Researcher: The target is a DUF306 domain-containing protein, or possibly one domain of it: MSNSVNGKWVSSKDGSSAFLKFDEDGTLTGSDGGNRISTTWGPEGSGAVIKPFATTQRAVMGMEPWVGRVHRVEADGDVLTVLDHGGNHLGELSKDTGSNEPDEGR

The starting design is a 91-residue minibinder: SRVVELDEEELRRIFIRRFPDAELKDLIVRQETKYVTDINVYALLEEGLPFRHTIRYNGWVTDDNVDNIIRQIMDTLEIEMRGAILRNRAQ

Here is the predicted structure of the unmutated complex.
């Protein structure tokens, strides 16, 4: 069964390079716009739980620091809801679609 | 498992043992939230090169995982120190 979180999820904010990318092998990579995230994830319901991780803490323009506090995510269509360890809503990312999805006919 | 805090004095001892060629000037642990901890490090590297970095740990610190967390912090610091040294040598 494919997991609904697989793929890349990006910020819709202008100037932001923040993203989370869930690979099928359990790898999670990403960025808050200035600090690289590299960890693992496991499926949980319609979402995923992220293994705790250490990062640098650089302060740069266009950051979305809340991305780096991720503990759990929930996917619903093209929206990824990002939650911290306490279950608090941190923000939302949008699915970066097109490159690997099947072409829908006309 | 029980939630614990990272011990500054223990981290300083581990830093000094792990990085004998660096001179630790300051190491401060700040608990930003229950599950976000910042470790601020100031050290002098070889040739007196100043090194100032913050490592952010995102997660609970427990008596079961604290040794692994310390290893992650030190591994991250090592990567950043090596990068700083290489950039300095290229100048």
């Amino acid at each position: 069964m494919s997991n609904s979180v697989n793929g890349k999820w990006v910020s819709s904010k202008d100037g932001s390079s923040a993203f989370l990318k869930f690979d099928e092998d359990g790898t999670l990579t990403g960025s808050d716009g200035g600090n690289r995230i590299s960890t693992t994830w496991g499926p949980e319901g319609s979402g995923a739980v992220i293994k705790p991780f250490a990062t640098t803490q650089r302060a740069v323009m266009g950051m979305e620091p809340w991305v780096g506090r991720v503990h759990r995510v929930e996917a619903d269509g093209d929206v990824l809801t990002v939650l911290d360890h306490g279950g608090n809503h941190l923000g939302e990312l949008s699915k970066d679609t097109g490159s690997n999805e099947p072409d829908e006919g006309r | 498992s029980r939630v614990v805090e990272l011990d500054e004095e223990e981290l300083r001892r581990i830093f000094i043992r792990r990085f004998p060629d660096a001179e630790l000037k300051d190491l401060i642990v700040r608990q930003e939230t229950k599950y976000v901890t910042d470790i601020n490090v100031y050290a002098l590297l070889e040739e007196g090169l100043p090194f100032r970095h913050t490592i952010r740990y995102n997660g609970w610190v427990t008596d079961d995982n604290v040794d692994n967390i310390i290893r992650q912090i030190m591994d991250t610091l090592e990567i950043e120190m090596r990068g700083a040294i290489l950039r300095n040598r290229a100048q």

Where do they meet?

Modeller: The binder's third strand pairs with a target strand and its adjoining loop. Binder Thr54, Arg56 and Asn58 form backbone hydrogen bonds with target Gln57, Thr55 and Phe53, respectively. From the binder's second helix, Glu80 makes a salt bridge with target Arg58, while binder loop residues Tyr35 and Trp60 rest against target His85. Both the structures and the binding changes come from computational modelling, not measurement.

Researcher: What does Tyr57Val do?

Modeller: It brings a large predicted gain and becomes the working design. On the binder's third strand, tyrosine lies against target Pro52, Phe53 and Ala54, whereas valine only grazes the latter two. Hydrogen bonds from binder Tyr35 to target Asp84 and binder Asn58 to target Gly68 also disappear, so contacts don't explain the gain. Perhaps a compact, beta-branched residue supports the strand and eases backbone pairing.

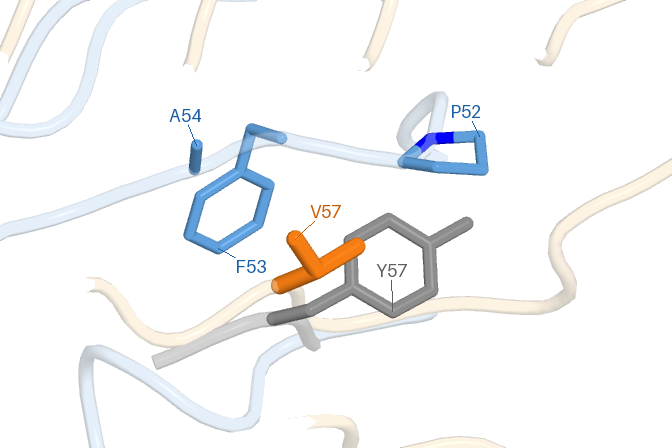
Tyr57Val, with the old side chain gray, the new one orange, and target Pro52, Phe53 and Ala54 blue. Here and below, any dashes link polar atoms that lie close in one sampled model; the text follows the consensus of the predictions, so the two can differ.

Researcher: And Asp38Asn/Gln72Ile?

Modeller: The pair is predicted to be harmful and is dropped. Position 38, on the binder's second strand, skims target Gln57 either way. On the second helix, Ile72 trades glutamine's hydrogen bond to the target Ala54 backbone for nonpolar contact. Binder Arg56 also sits near the similarly charged target Arg69. Either effect could matter, and neither replacement is isolated.

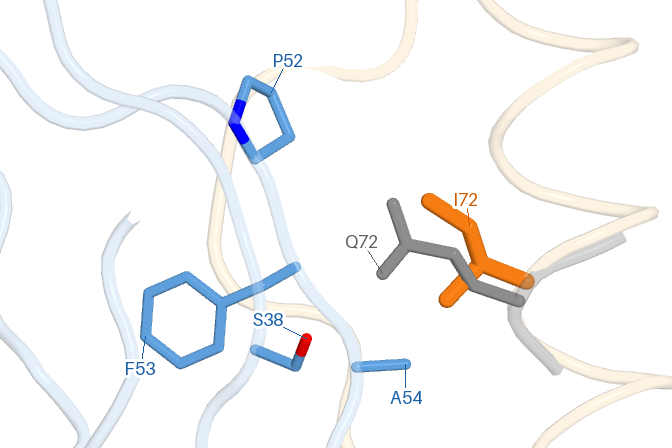
Gln72Ile beside target Ser38, Pro52, Phe53 and Ala54.

Researcher: What about Asp38Leu?

Modeller: This is predicted to stabilize the complex, and it carries forward. Leucine makes as little contact with target Gln57 as aspartate does. However, binder Arg56 leaves that glutamine and hydrogen-bonds to the target Gly68 backbone. The benefit may be indirect, with removal of the acid freeing the arginine.

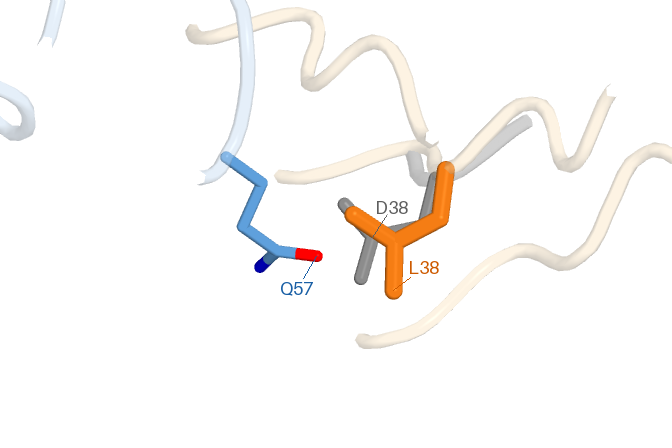
Asp38Leu near target Gln57.

Researcher: How does Ile14Leu fare?

Modeller: It is predicted to be neutral, so Ile14 stays. In the binder's first helix, neither of these similar side chains has lasting contact with the target.

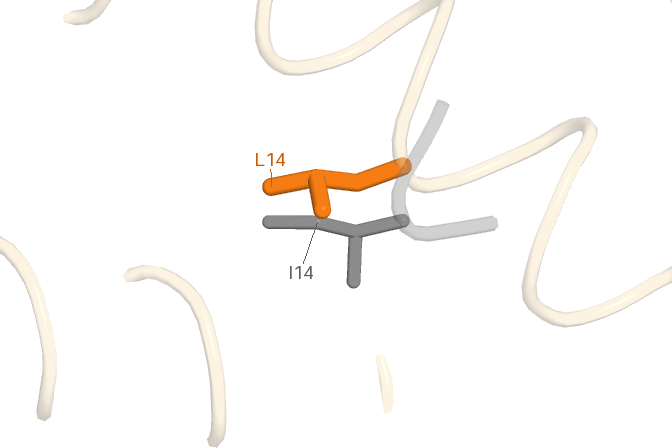
Ile14Leu, with no target residue close enough to show.

Researcher: What happens with Arg56Met/Asn65Lys?

Modeller: There is a predicted loss, and neither is kept. Methionine preserves the strand pairing and lies against target Thr55, Gln57 and Gly68, but gives up arginine's hydrogen bond to Gly68, which binder Asn58 takes over. In a binder loop, position 65 goes from brushing target Pro52 to placing a positive charge near target Lys51. Repulsion, the missing arginine or both may be responsible.

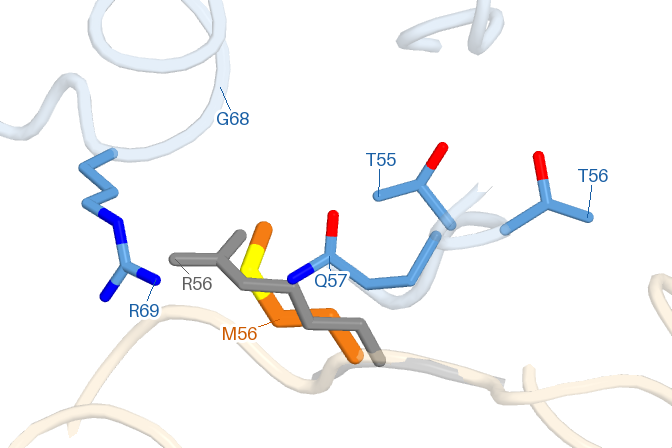
Arg56Met among target Thr55, Gln57, Gly68 and Arg69.

Researcher: And Thr54Asn?

Modeller: It is predicted to be harmless, though it isn't adopted. Both residues lean on target Gln57 and keep the backbone bond to it, an interaction that needs no particular side-chain group.

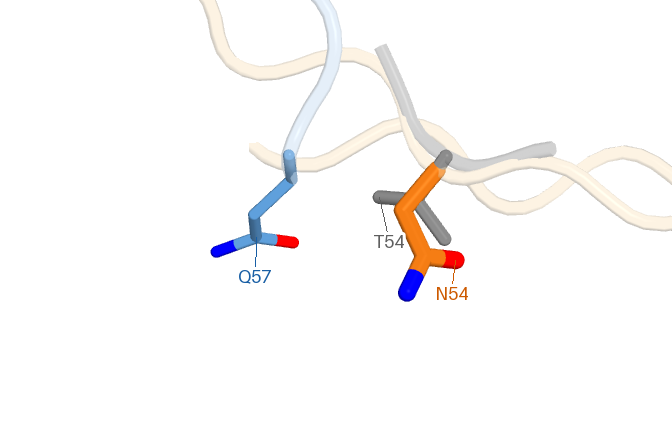
Thr54Asn beside target Gln57.

Researcher: What comes of Leu38Met/Gly59Asn?

Modeller: This candidate is predicted to be strongly deleterious and is set aside. Met38 makes fuller contact with target Gln57. Binder Gly59, in a loop, scarcely reaches target Pro52 and His85, whereas asparagine contacts Pro52 and His71 and hydrogen-bonds to His85 and the Val70 backbone. The added contacts don't explain the result. The loop may need glycine's backbone freedom, although methionine could contribute.

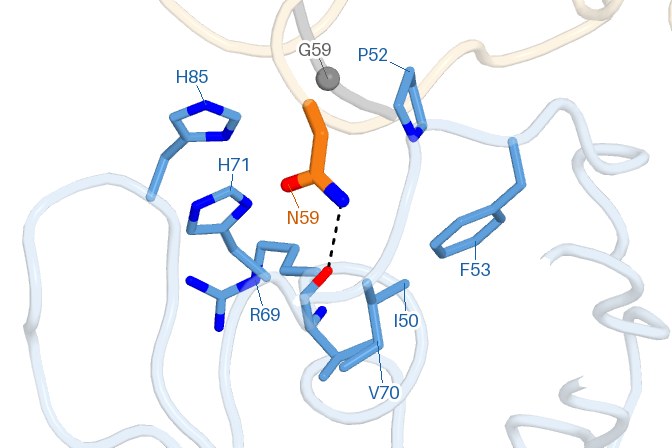
Gly59Asn among target Pro52, Val70, His71 and His85.

Researcher: How about Tyr35Phe?

Modeller: The prediction is neutral, and tyrosine remains. Either ring rests on target His85. The hydrogen bond to target Asp84 is already absent from the working design, which may be why the hydroxyl seems dispensable.

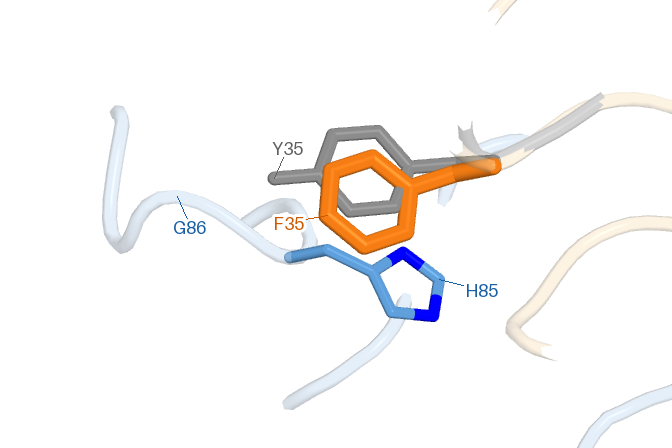
Tyr35Phe beside target His85 and Gly86.

Researcher: And Glu32Phe/Tyr35Arg?

Modeller: A large predicted loss rules that out. Position 32, on the binder's first strand, has no persistent target contact before or after, and Arg35 still meets target His85. The contacts offer no clear cause. Arginine may suit that histidine less than a ring does, or Phe32 may disturb the binder itself.

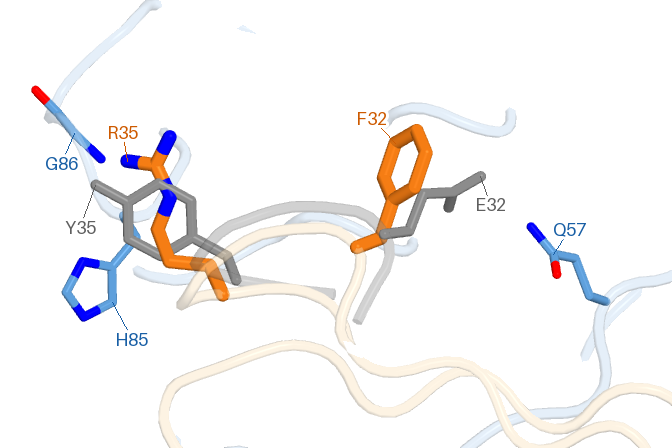
Glu32Phe/Tyr35Arg with target Gln57, His85 and Gly86.

Researcher: What does Thr54Asn/Glu80Tyr do?

Modeller: It is predicted to destabilize the complex greatly and is discarded. Tyr80 lies against target Thr56 and Arg58 but cannot form the salt bridge, and binder position 54 loses its backbone bond to target Gln57. Since Thr54Asn alone keeps that bond, tyrosine is the likelier cause, by itself or in combination.

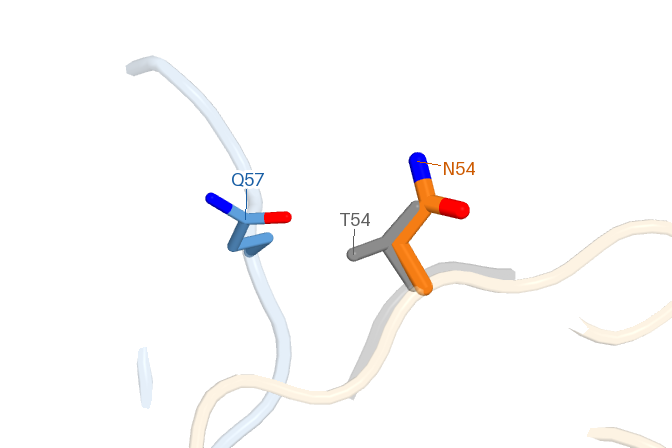
Thr54Asn near target Gln57.

Researcher: And Val57Leu?

Modeller: Leucine is predicted to be harmful, so valine stays. Both make only faint contact with target Phe53 and Ala54. Valine's edge over both leucine and tyrosine suggests that small size or strand preference matters more here than contact area.

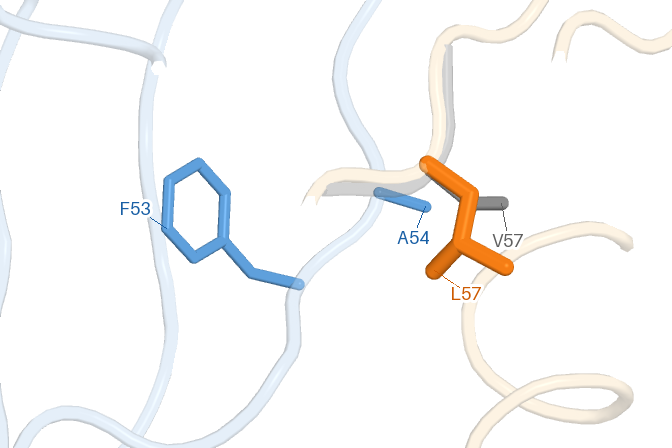
Val57Leu beside target Phe53 and Ala54.

Researcher: What about Trp60Leu/Ile79Glu?

Modeller: Together they are predicted to be beneficial, and both enter the working design. Binder Trp60 by now only grazes target Pro52 and His85, as does leucine. On the second helix, Ile79 has no regular target partner, whereas glutamate forms a salt bridge with target Arg36. That charge pairing is a plausible explanation, but neither replacement appears alone.

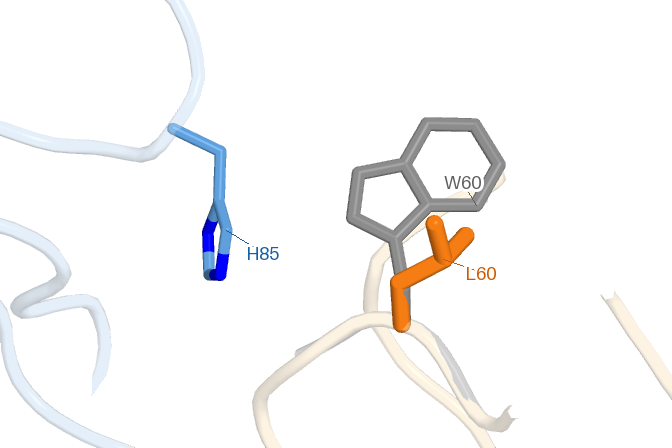
Trp60Leu near target His85.

Researcher: How does His53Val compare?

Modeller: There is no appreciable predicted gain or loss, and histidine is retained. This position on the binder's third strand goes from no sustained contact to a light touch on target Thr56, apparently too little to matter.

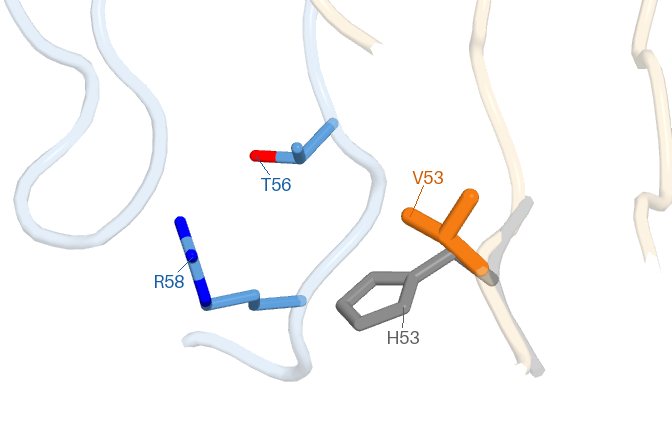
His53Val near target Thr56 and Arg58.

Researcher: And Arg56Phe?

Modeller: It is predicted to destabilize the complex, so arginine stays. Phenylalanine keeps the backbone bond to target Thr55 and lies against that residue, but its ring cannot hydrogen-bond to target Gly68. As with methionine, binder Asn58 picks up that bond, seemingly without making up for the arginine.

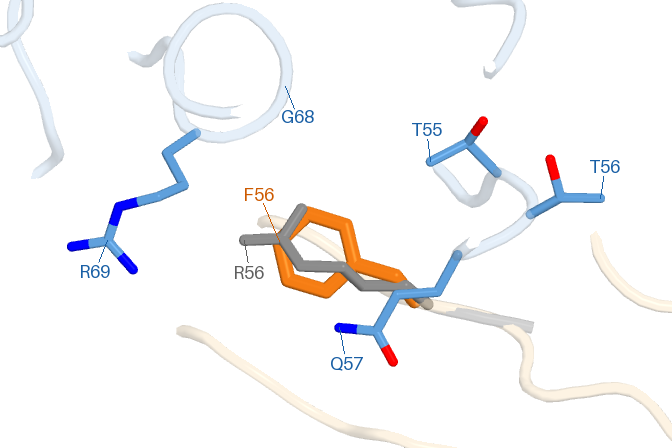
Arg56Phe among target Thr55, Gln57, Gly68 and Arg69.

Researcher: What happens with Leu38Phe/Glu80Gln?

Modeller: The candidate is predicted to be neutral and isn't carried forward. Phe38 contacts target Gln57 more fully than leucine does. Gln80 still rests on target Thr56 and exchanges the salt bridge with target Arg58 for a hydrogen bond. A polar partner of glutamate's size may suffice, or phenylalanine may offset a cost.

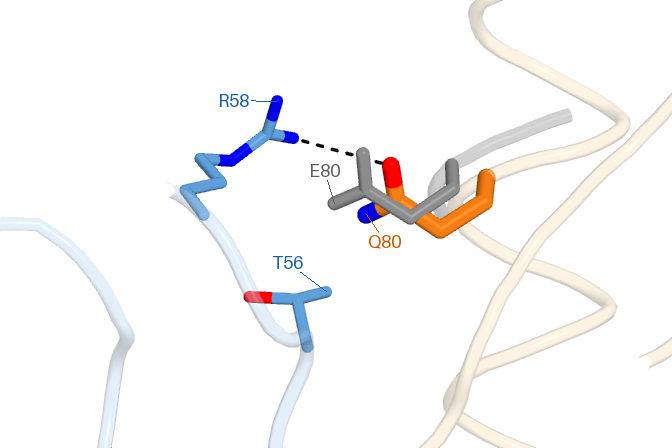
Glu80Gln beside target Thr56 and Arg58.

Researcher: And Gln72Asn?

Modeller: It is predicted to be harmless, and the working design is unchanged. The shorter amide touches target Ala54 but loses the hydrogen bond to its backbone. Losing that bond is therefore unlikely to explain the Asp38Asn/Gln72Ile result by itself.

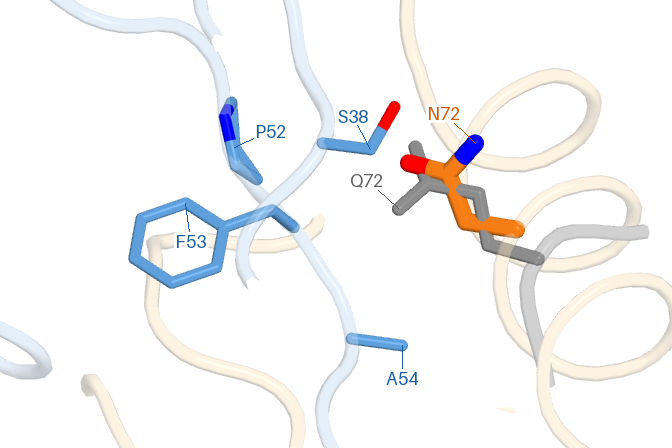
Gln72Asn beside target Ser38, Pro52, Phe53 and Ala54.

Researcher: How does Gly59Ala/Glu80Tyr fare?

Modeller: The predicted loss is large, and both are dropped. Alanine adds contact with target Pro52, while tyrosine again lies against target Thr56 and Arg58 without a salt bridge. Binder Arg56 also comes near the positive target Arg69. Both altered positions feature in earlier unfavorable pairs, so the cost cannot be apportioned.

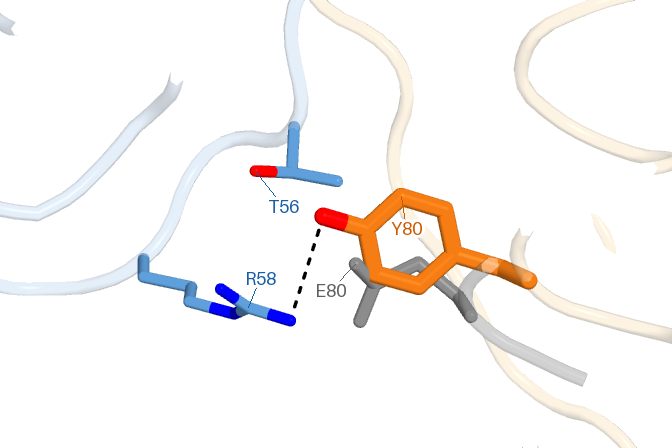
Glu80Tyr beside target Thr56 and Arg58.

Researcher: What about Glu80Trp?

Modeller: It is predicted to be very harmful, so glutamate stays. Tryptophan retains contact with target Thr56 but loses the bridge to target Arg58, and binder Thr54 loses its backbone bond to target Gln57. This single replacement suggests that a bulky ring here both removes a polar partner and disturbs the strand pairing.

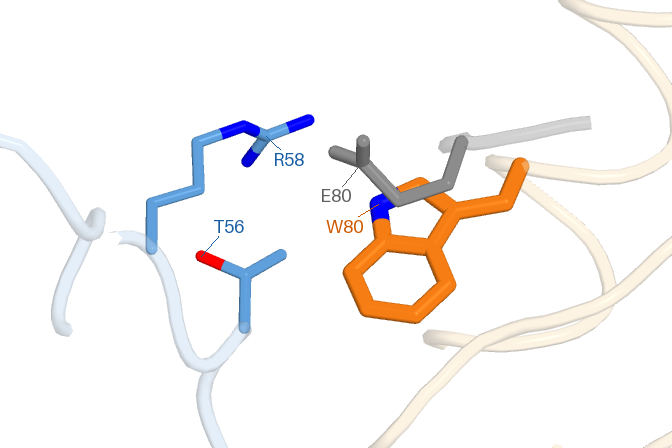
Glu80Trp beside target Thr56 and Arg58.

Researcher: Which design comes out best overall?

Modeller: The one carrying Asp38Leu/Tyr57Val/Trp60Leu/Ile79Glu, with a large predicted gain over the start: SRVVELDEEELRRIFIRRFPDAELKDLIVRQETKYVTLINVYALLEEGLPFRHTIRVNGLVTDDNVDNIIRQIMDTLEEEMRGAILRNRAQ

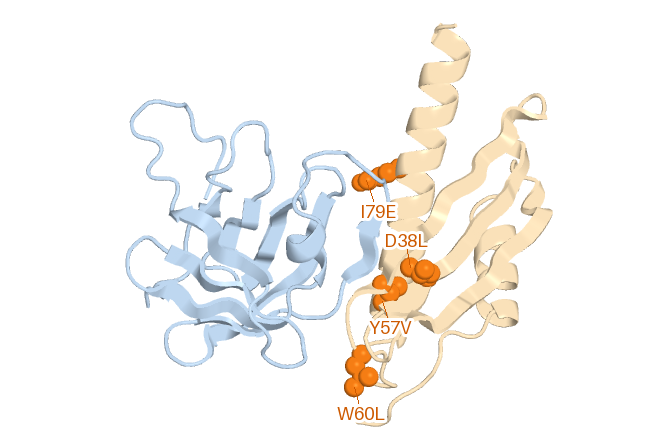
The final complex, with the target pale blue, the binder pale orange and the side chains that differ from the start as orange spheres.

Researcher: So what does this target want from a binder?

Modeller: The predictions favor backbone pairing from binder positions 54, 56 and 58 to target Gln57, Thr55 and Phe53. Along that binder strand, they accept threonine or asparagine at 54, prefer arginine at 56 to reach target Gly68, and prefer compact valine at 57. On the second strand, leucine at 38 is favored over aspartate.

On the binder's second helix, they favor a polar partner for target Arg58 at 80, either glutamate or possibly glutamine. Glu79 facing target Arg36 is favored together with binder Leu60. At binder position 35, tyrosine and phenylalanine serve about equally against target His85.

The predictions argue against aromatic residues at binder position 80, leucine or tyrosine at 57, and hydrophobic substitutes for Arg56. Less certainly, because the evidence comes from pairs, they discourage replacing binder Gly59 or placing a positive charge near target Lys51. Extra contact alone is a poor guide to predicted binding at this site.